Q: What surface does this 67-residue minibinder cover on its target, a DUF4019 domain-containing protein from Gammaproteobacteria?

Target: MKWVTVFLMSICSTLVYADSLLETSTEWLKLLDARAYRDGWNAAAPLLQSQVTEYEWATSVQAVRNPLGTLTARHLIKSTDHHELAAAPDGQYRILTFNSSFENKATATETVVLSKVNGQWLPAGYFVK

Starting binder: DPELAAIRRRYLIFFLGMLAQLQDENEEDAEEYRELYREFQEAQNDPEAMRRVAEKYDRFMDRFMNQ

In silico complex, binder last:
């Protein structure tokens, strides 16, 4: 009687780091969804923080998010690399685009801009239409 | 000048996110928006120029948001 020993080589050592940008963007968006706008500003890249105060950020994002109501769905639809973004400072940028739904807007497009700062990707822009 | 500062800040808060979305949807609109941003930068110390750029921005936003 032959015993066949099957060695299952565990490939758990190959961690997928490819979605760290999606995780970064989604965690930041959760702050906006919870209306924690000050936390959103504090987690942002220096580029965003140098342009506006924490109060101005919170007031402006609240003004565009409040009419939408509560988030009901969000799906990443595009993620692109940019070695520059015209009219922005030279740098590395990543743009993530989401198809999203809210209580008062069935179809919305959300865009998150990430800027690379000291080897770390930080939020530098937001827009929803 | 508090009014001019508020206009500039309103414009800058969403600039990068909006530009990124326009580049995906309509390059002609993206080009117009980049030009408006350059005009804002050039108008930093000129209150009359800043008001003119803010009016252009408001017209642009009205077209874009009402599509």

A: It covers a largely nonpolar patch of helices, strands and loops, which also carries the target's charged Glu56, Lys78 and Lys129. The binder's first helix makes most of the contacts, its second meets the Ala86–Ala87 loop, and its third reaches Phe127 and Lys129. All structures and binding effects here are computed, not measured.

Q: What's the verdict on F15Y?

A: Neutral: predicted binding is unchanged. Either ring on the first helix rests against target Ala87, and the hydroxyl seems to add little. The starting design remains the incumbent, the best so far and the basis for the next variant.

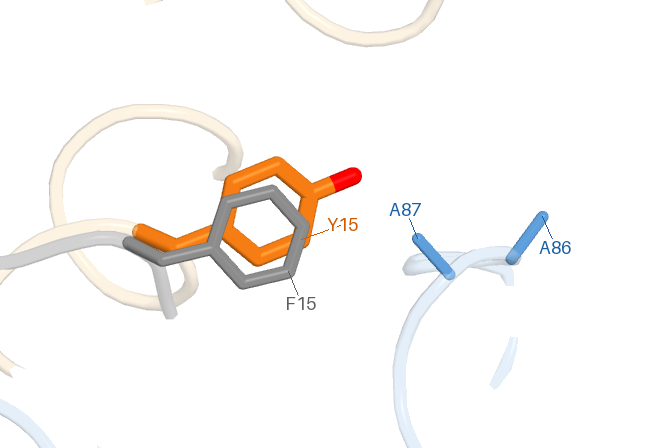
F15Y beside target Ala86 and Ala87, with the old side chain gray, the new one orange and target residues blue. Dashes in these pictures mark polar contacts in a single prediction; only those that persist from model to model count as bonds in the text.

Q: Does the M18V variant lose affinity?

A: No, it gains predicted affinity and becomes the incumbent. Both side chains contact target Phe127 from the first helix, but compact valine may do so with less flexibility to give up. Binder Met65 now reaches Phe127 too, while binder Gln21 shifts its packing to target Thr111.

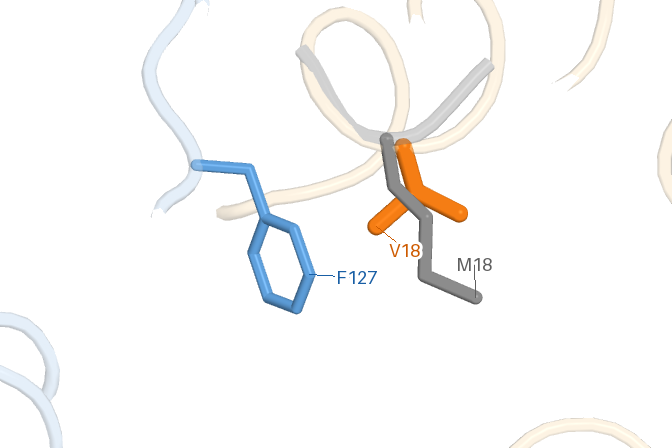
M18V beside target Phe127.

Q: Do F14Y and E25Y together make a weaker binder?

A: Yes, a weaker one is predicted. In the first helix, Tyr14 hydrogen-bonds to the backbone of target Ser60 but loses phenylalanine's packing against Ser60 and Val61. Tyr25 gives up glutamate's salt bridge to target Lys129. Either loss could be responsible, and neither mutation is kept.

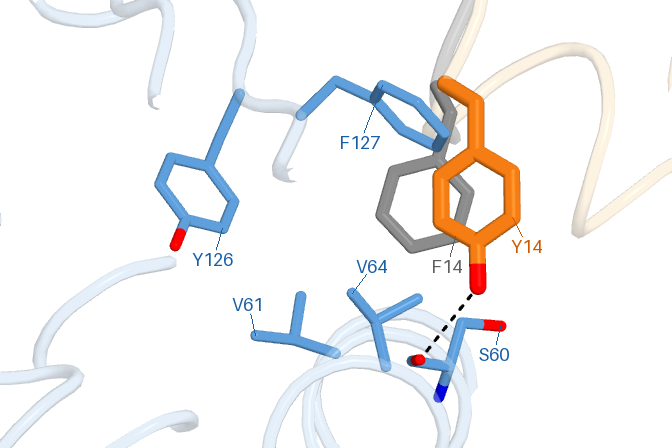
F14Y among target Ser60, Val61, Val64, Tyr126 and Phe127.

Q: Would binding be better or worse after F15Y with D24E?

A: Neither, it's expected to be similar, so the incumbent stays. Binder Tyr15 adds a hydrogen bond to the backbone of target Ala86. Further along the first helix, Glu24 keeps aspartate's salt bridge to target Lys78.

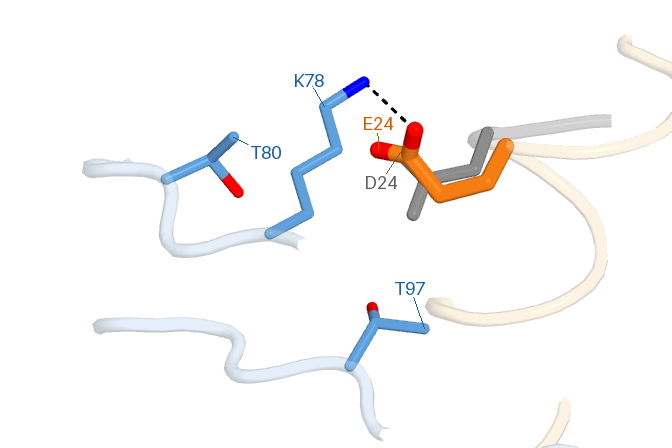
D24E near target Lys78, Thr80 and Thr97.

Q: What is the expected affinity change for I13V with F15Y?

A: A predicted increase, and both carry forward. Val13, in the first helix, retains isoleucine's contacts with target Val52, Trp57 and Ser60 but drops Glu56. Binder Tyr15 again bonds to the target's Ala86 backbone. Earlier F15Y variants are neutral, which suggests the smaller valine fits better, though it isn't tested alone.

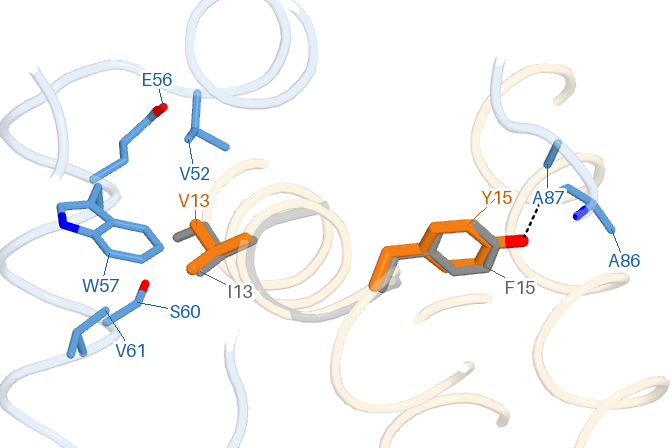
I13V and F15Y with target Val52, Glu56, Trp57, Ser60, Val61, Ala86 and Ala87.

Q: Is binding better after D24E alone, or not?

A: Not better; unchanged in the prediction, so Asp24 stays. The longer glutamate adds packing against target Lys78, but both acids already pair with its positive charge.

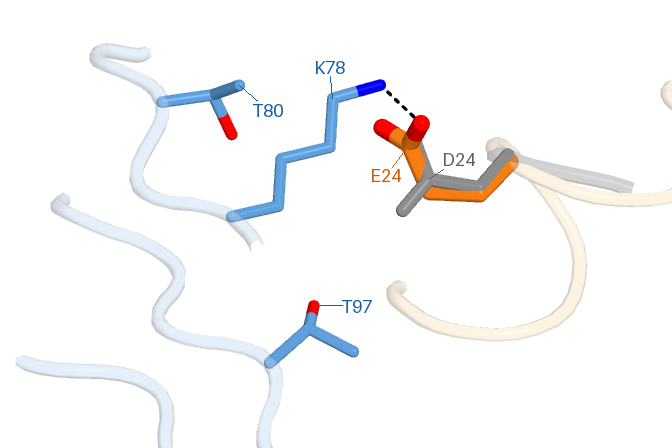
D24E beside target Lys78, Thr80 and Thr97.

Q: What's the verdict on V18A?

A: Unfavourable, with weaker predicted binding. Alanine still touches target Phe127, but a lone methyl probably covers the ring less well. Binder Leu16 also loses contact with target Val113. The incumbent keeps valine.

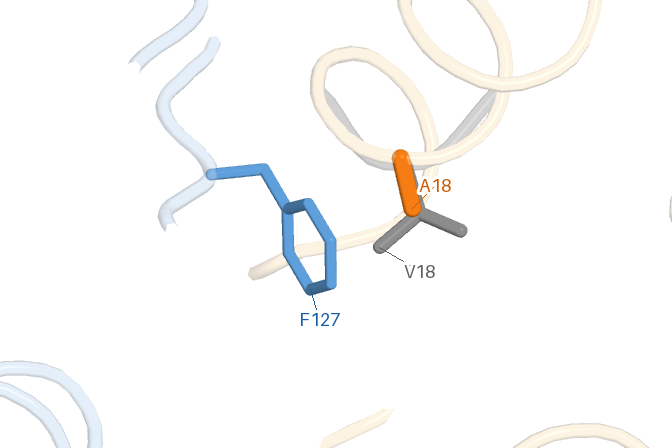
V18A beside target Phe127.

Q: Does the variant with F64G and M65V lose affinity?

A: Yes, a large loss is predicted, and the pair is dropped. In the third helix, Phe64 and Met65 both lie against target Phe127 and Lys129, and Phe64 makes a backbone hydrogen bond to Lys129. Gly64 holds no lasting contact, and Val65 only grazes Lys129. Shrinking both probably removes an anchor, and glycine may also loosen the helix.

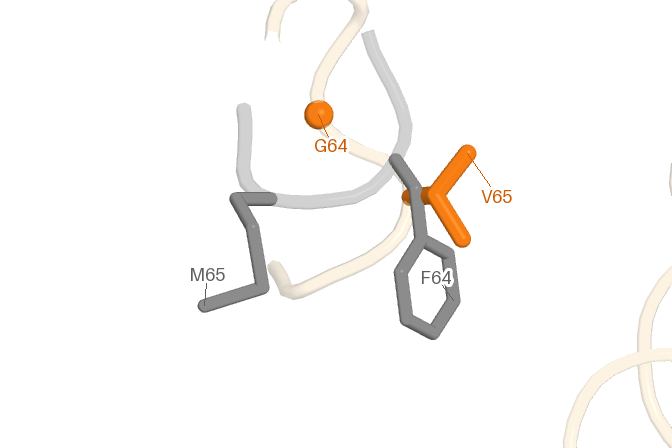
F64G and M65V, with the old binder laid onto the new pose and no target residue close enough to draw.

Q: Does L12K make this a weaker binder?

A: Not weaker, just equivalent as modelled, so it isn't adopted. Leu12, on the first helix, only brushes target Gln51 and Val52, whereas lysine forms a salt bridge with Glu56. The cost of drawing those charges out of water may offset their attraction.

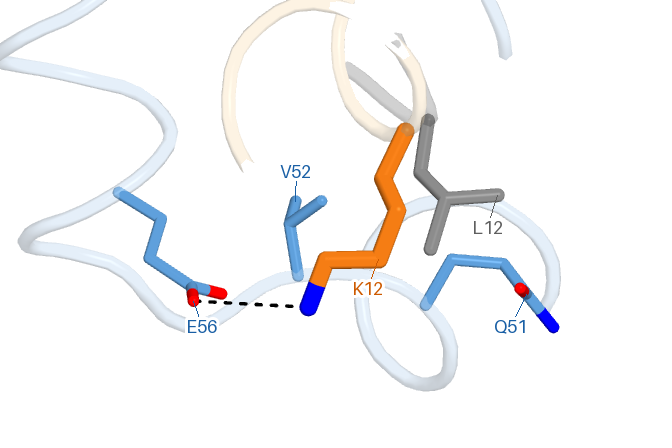
L12K near target Gln51, Val52 and Glu56.

Q: Would the binder bind better or worse after Q23L?

A: Better, by prediction, making this the incumbent. Glutamine at this first-helix position skims target His82 and Leu85; leucine skims those and Ile95. A nonpolar side chain plausibly suits these neighbours, though such light contacts explain little. The hydrogen bond to target Thr111 also passes from binder Gln21 to the backbone of binder Gly17.

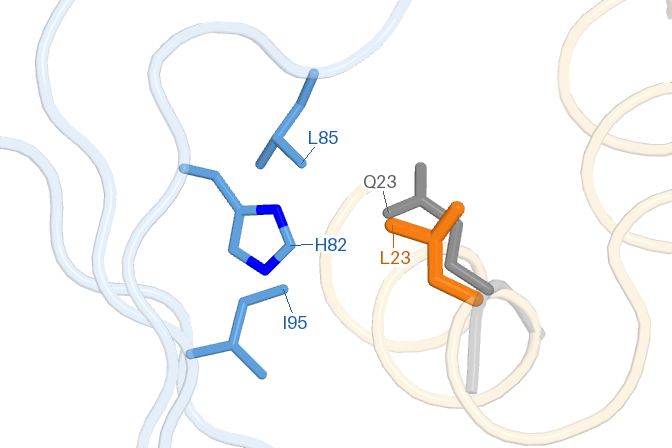
Q23L near target His82, Leu85 and Ile95.

Q: What affinity change is expected for V18A with R34K?

A: A computed decrease, so neither is kept. Lys34, on the second helix, touches target Ala86 as arginine does. Ala18 still meets target Phe127, but binder Leu16 loses target Val113 and Ala124. V18A is the likelier cause, being unfavourable alone.

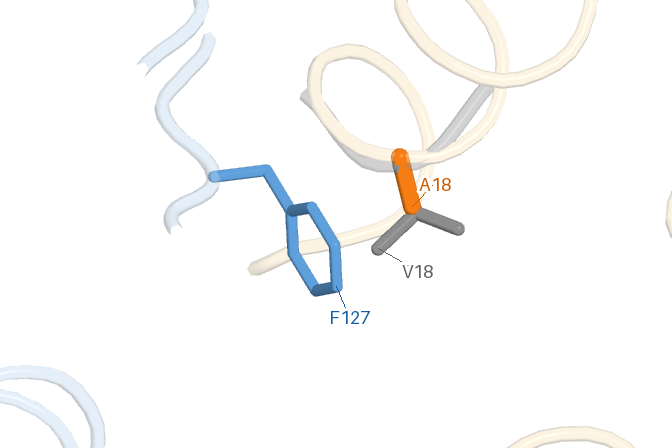
V18A next to target Phe127.

Q: Is binding better after Y15L with E25L, or not?

A: Not. It's predicted to be far worse, and the incumbent stands. The mutations remove the tyrosine that bonds to the target's Ala86 backbone and the glutamate that pairs with target Lys129. The variant can't be placed reliably on the target, so what the leucines do is unknown.

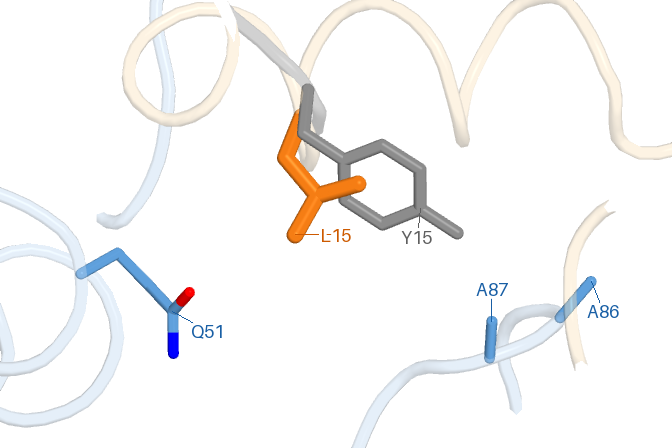
Y15L with target Gln51, Ala86 and Ala87.

Q: What's the verdict on F64Y?

A: Unfavourable: modelled binding weakens, so Phe64 stays. Tyrosine preserves the contacts with target Lys129 but loses Phe127, and binder Glu25 loses its salt bridge. The polar hydroxyl may keep the ring from settling against its aromatic partner.

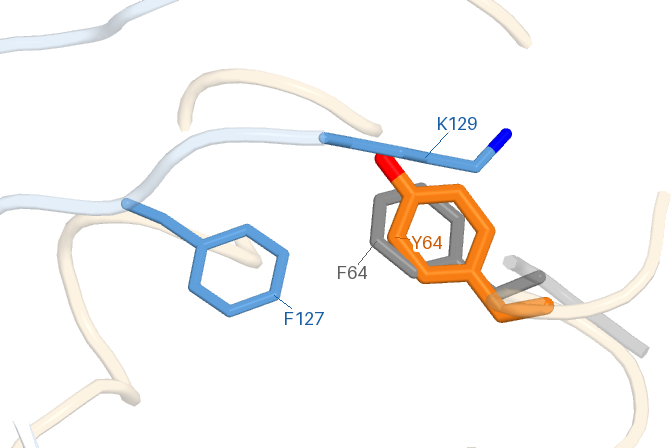
F64Y beside target Phe127 and Lys129.

Q: Does D24E cost the present incumbent any affinity?

A: No, predicted affinity is preserved, and the incumbent is unchanged. Glutamate loses aspartate's packing against target Lys78 here but maintains the salt bridge, which may matter more.

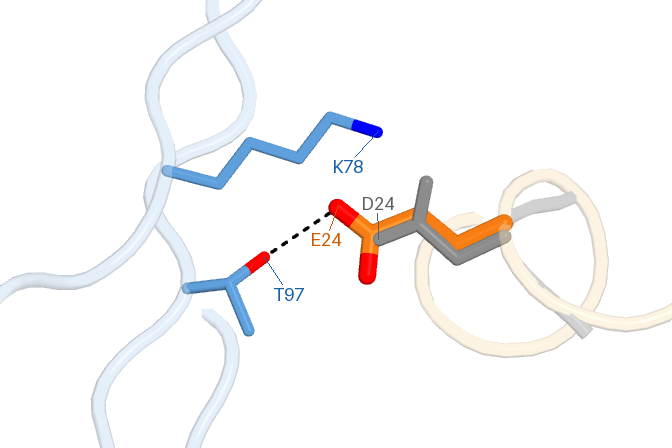
D24E beside target Lys78 and Thr97.

Q: Does Q21F weaken the binder?

A: Yes, it's predicted to be far weaker and is discarded. Gln21, on the first helix, lies against target Thr109 and Thr111 and hydrogen-bonds to the Thr109 backbone. Phenylalanine can't make that bond and contacts Thr109, Phe127 and Lys129. Binder Gly17's hydrogen bond and Glu25's salt bridge also disappear, suggesting that the bulky ring disrupts a polar network.

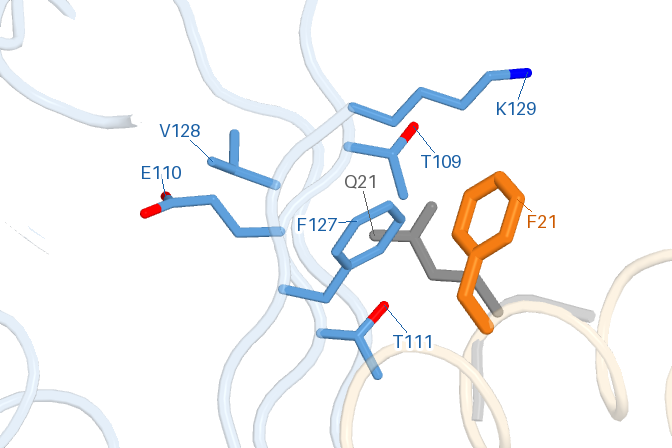
Q21F among target Thr109, Glu110, Thr111, Phe127, Val128 and Lys129.

Q: Would binding be better or worse after L12K with L19Y?

A: Better, as computed, and both join the incumbent. Lys12 again pairs with target Glu56. On the same helix, Leu19's glancing contacts with target Leu85 and Ala86 give way to tyrosine resting on Ala87, while binder Leu16 shifts from Leu85 to Ala87 and Ala88. Since L12K alone is neutral on an earlier incumbent, the gain may come from the broad ring covering this loop, or from the combination.

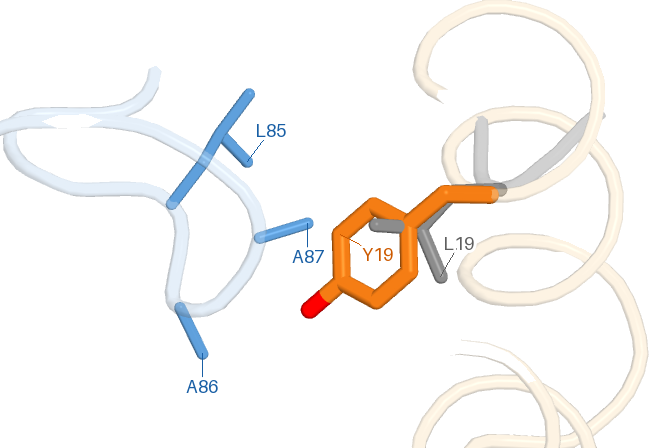
L19Y beside target Leu85, Ala86 and Ala87.

Q: What is the expected affinity change for D24E with R34A?

A: None to speak of is predicted, so neither carries forward. Glu24 keeps the Lys78 salt bridge and adds hydrogen bonds to target Thr80 and His82. Ala34 surrenders most of arginine's contact with target Ala86 and Ala87. The effects might cancel, or both might be small.

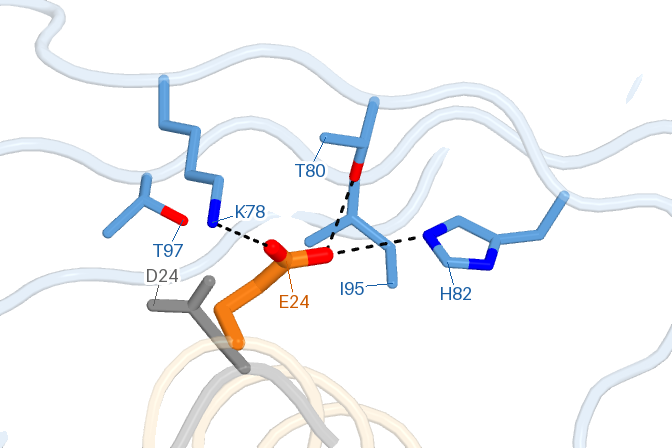
D24E among target Lys78, Thr80, His82, Ile95 and Thr97.

Q: Is binding better after D24E with Arg34 left in place, or not?

A: Not better; predicted binding is unchanged, as is the incumbent. Glu24 makes the same new hydrogen bonds and adds packing against target Thr80 and Ile95, without evident benefit. That suggests R34A has little effect either.

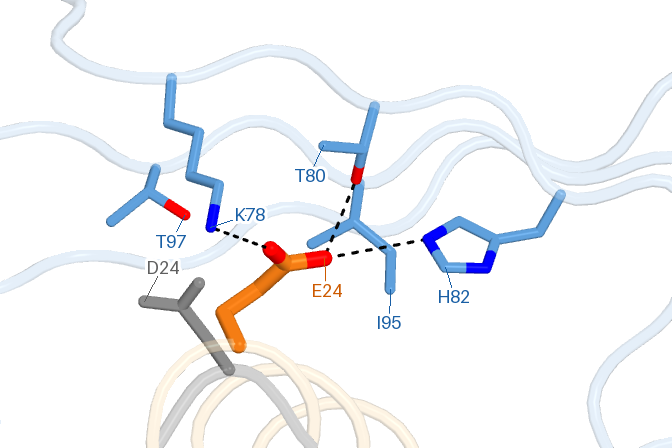
D24E with target Lys78, Thr80, His82, Ile95 and Thr97.

Q: Which design is best overall?

A: The one carrying L12K, I13V, F15Y, M18V, L19Y and Q23L. It is predicted to bind far better than the start, with a confidently modelled interface.

Final binder: DPELAAIRRRYKVFYLGVYAQLLDENEEDAEEYRELYREFQEAQNDPEAMRRVAEKYDRFMDRFMNQ

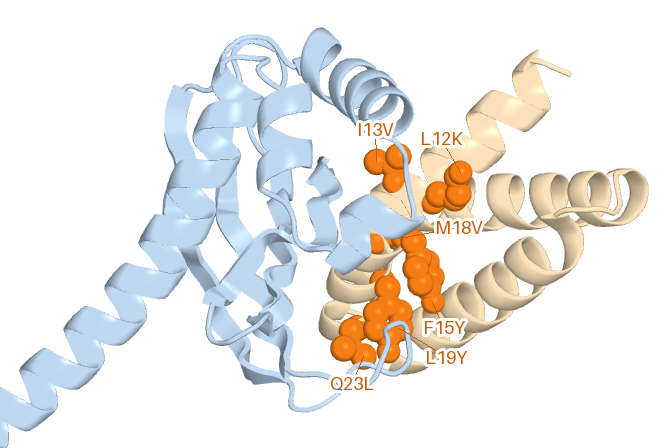
The final complex, with the target pale blue, the binder pale orange and side chains that differ from the start as orange spheres.

Q: What does this target want from a binder?

A: The predictions favor a closely fitted nonpolar face on the first helix: Val13 against target Val52 and Trp57, Phe14 against Val61 and Val64, and Leu16 against Leu47 and Ala124. At binder position 18, valine suits target Phe127 better than methionine or alanine, and the third helix's Phe64 and Met65 cover that ring too. Binder positions 15 and 19 present aromatic rings to the target's Ala87 loop, and leucine is preferred to glutamine at 23.

They also favor keeping polar partners: binder Gln21 for target Thr109 and Thr111, either acid at 24 for Lys78, and probably Glu25 for Lys129. Binder Lys12 pairs with Glu56 but brings no predicted gain alone. The changes to avoid are phenylalanine at 21, tyrosine at 64, shrinking 64 and 65 together, and the pairs F14Y with E25Y and Y15L with E25L, both of which remove Glu25's charge.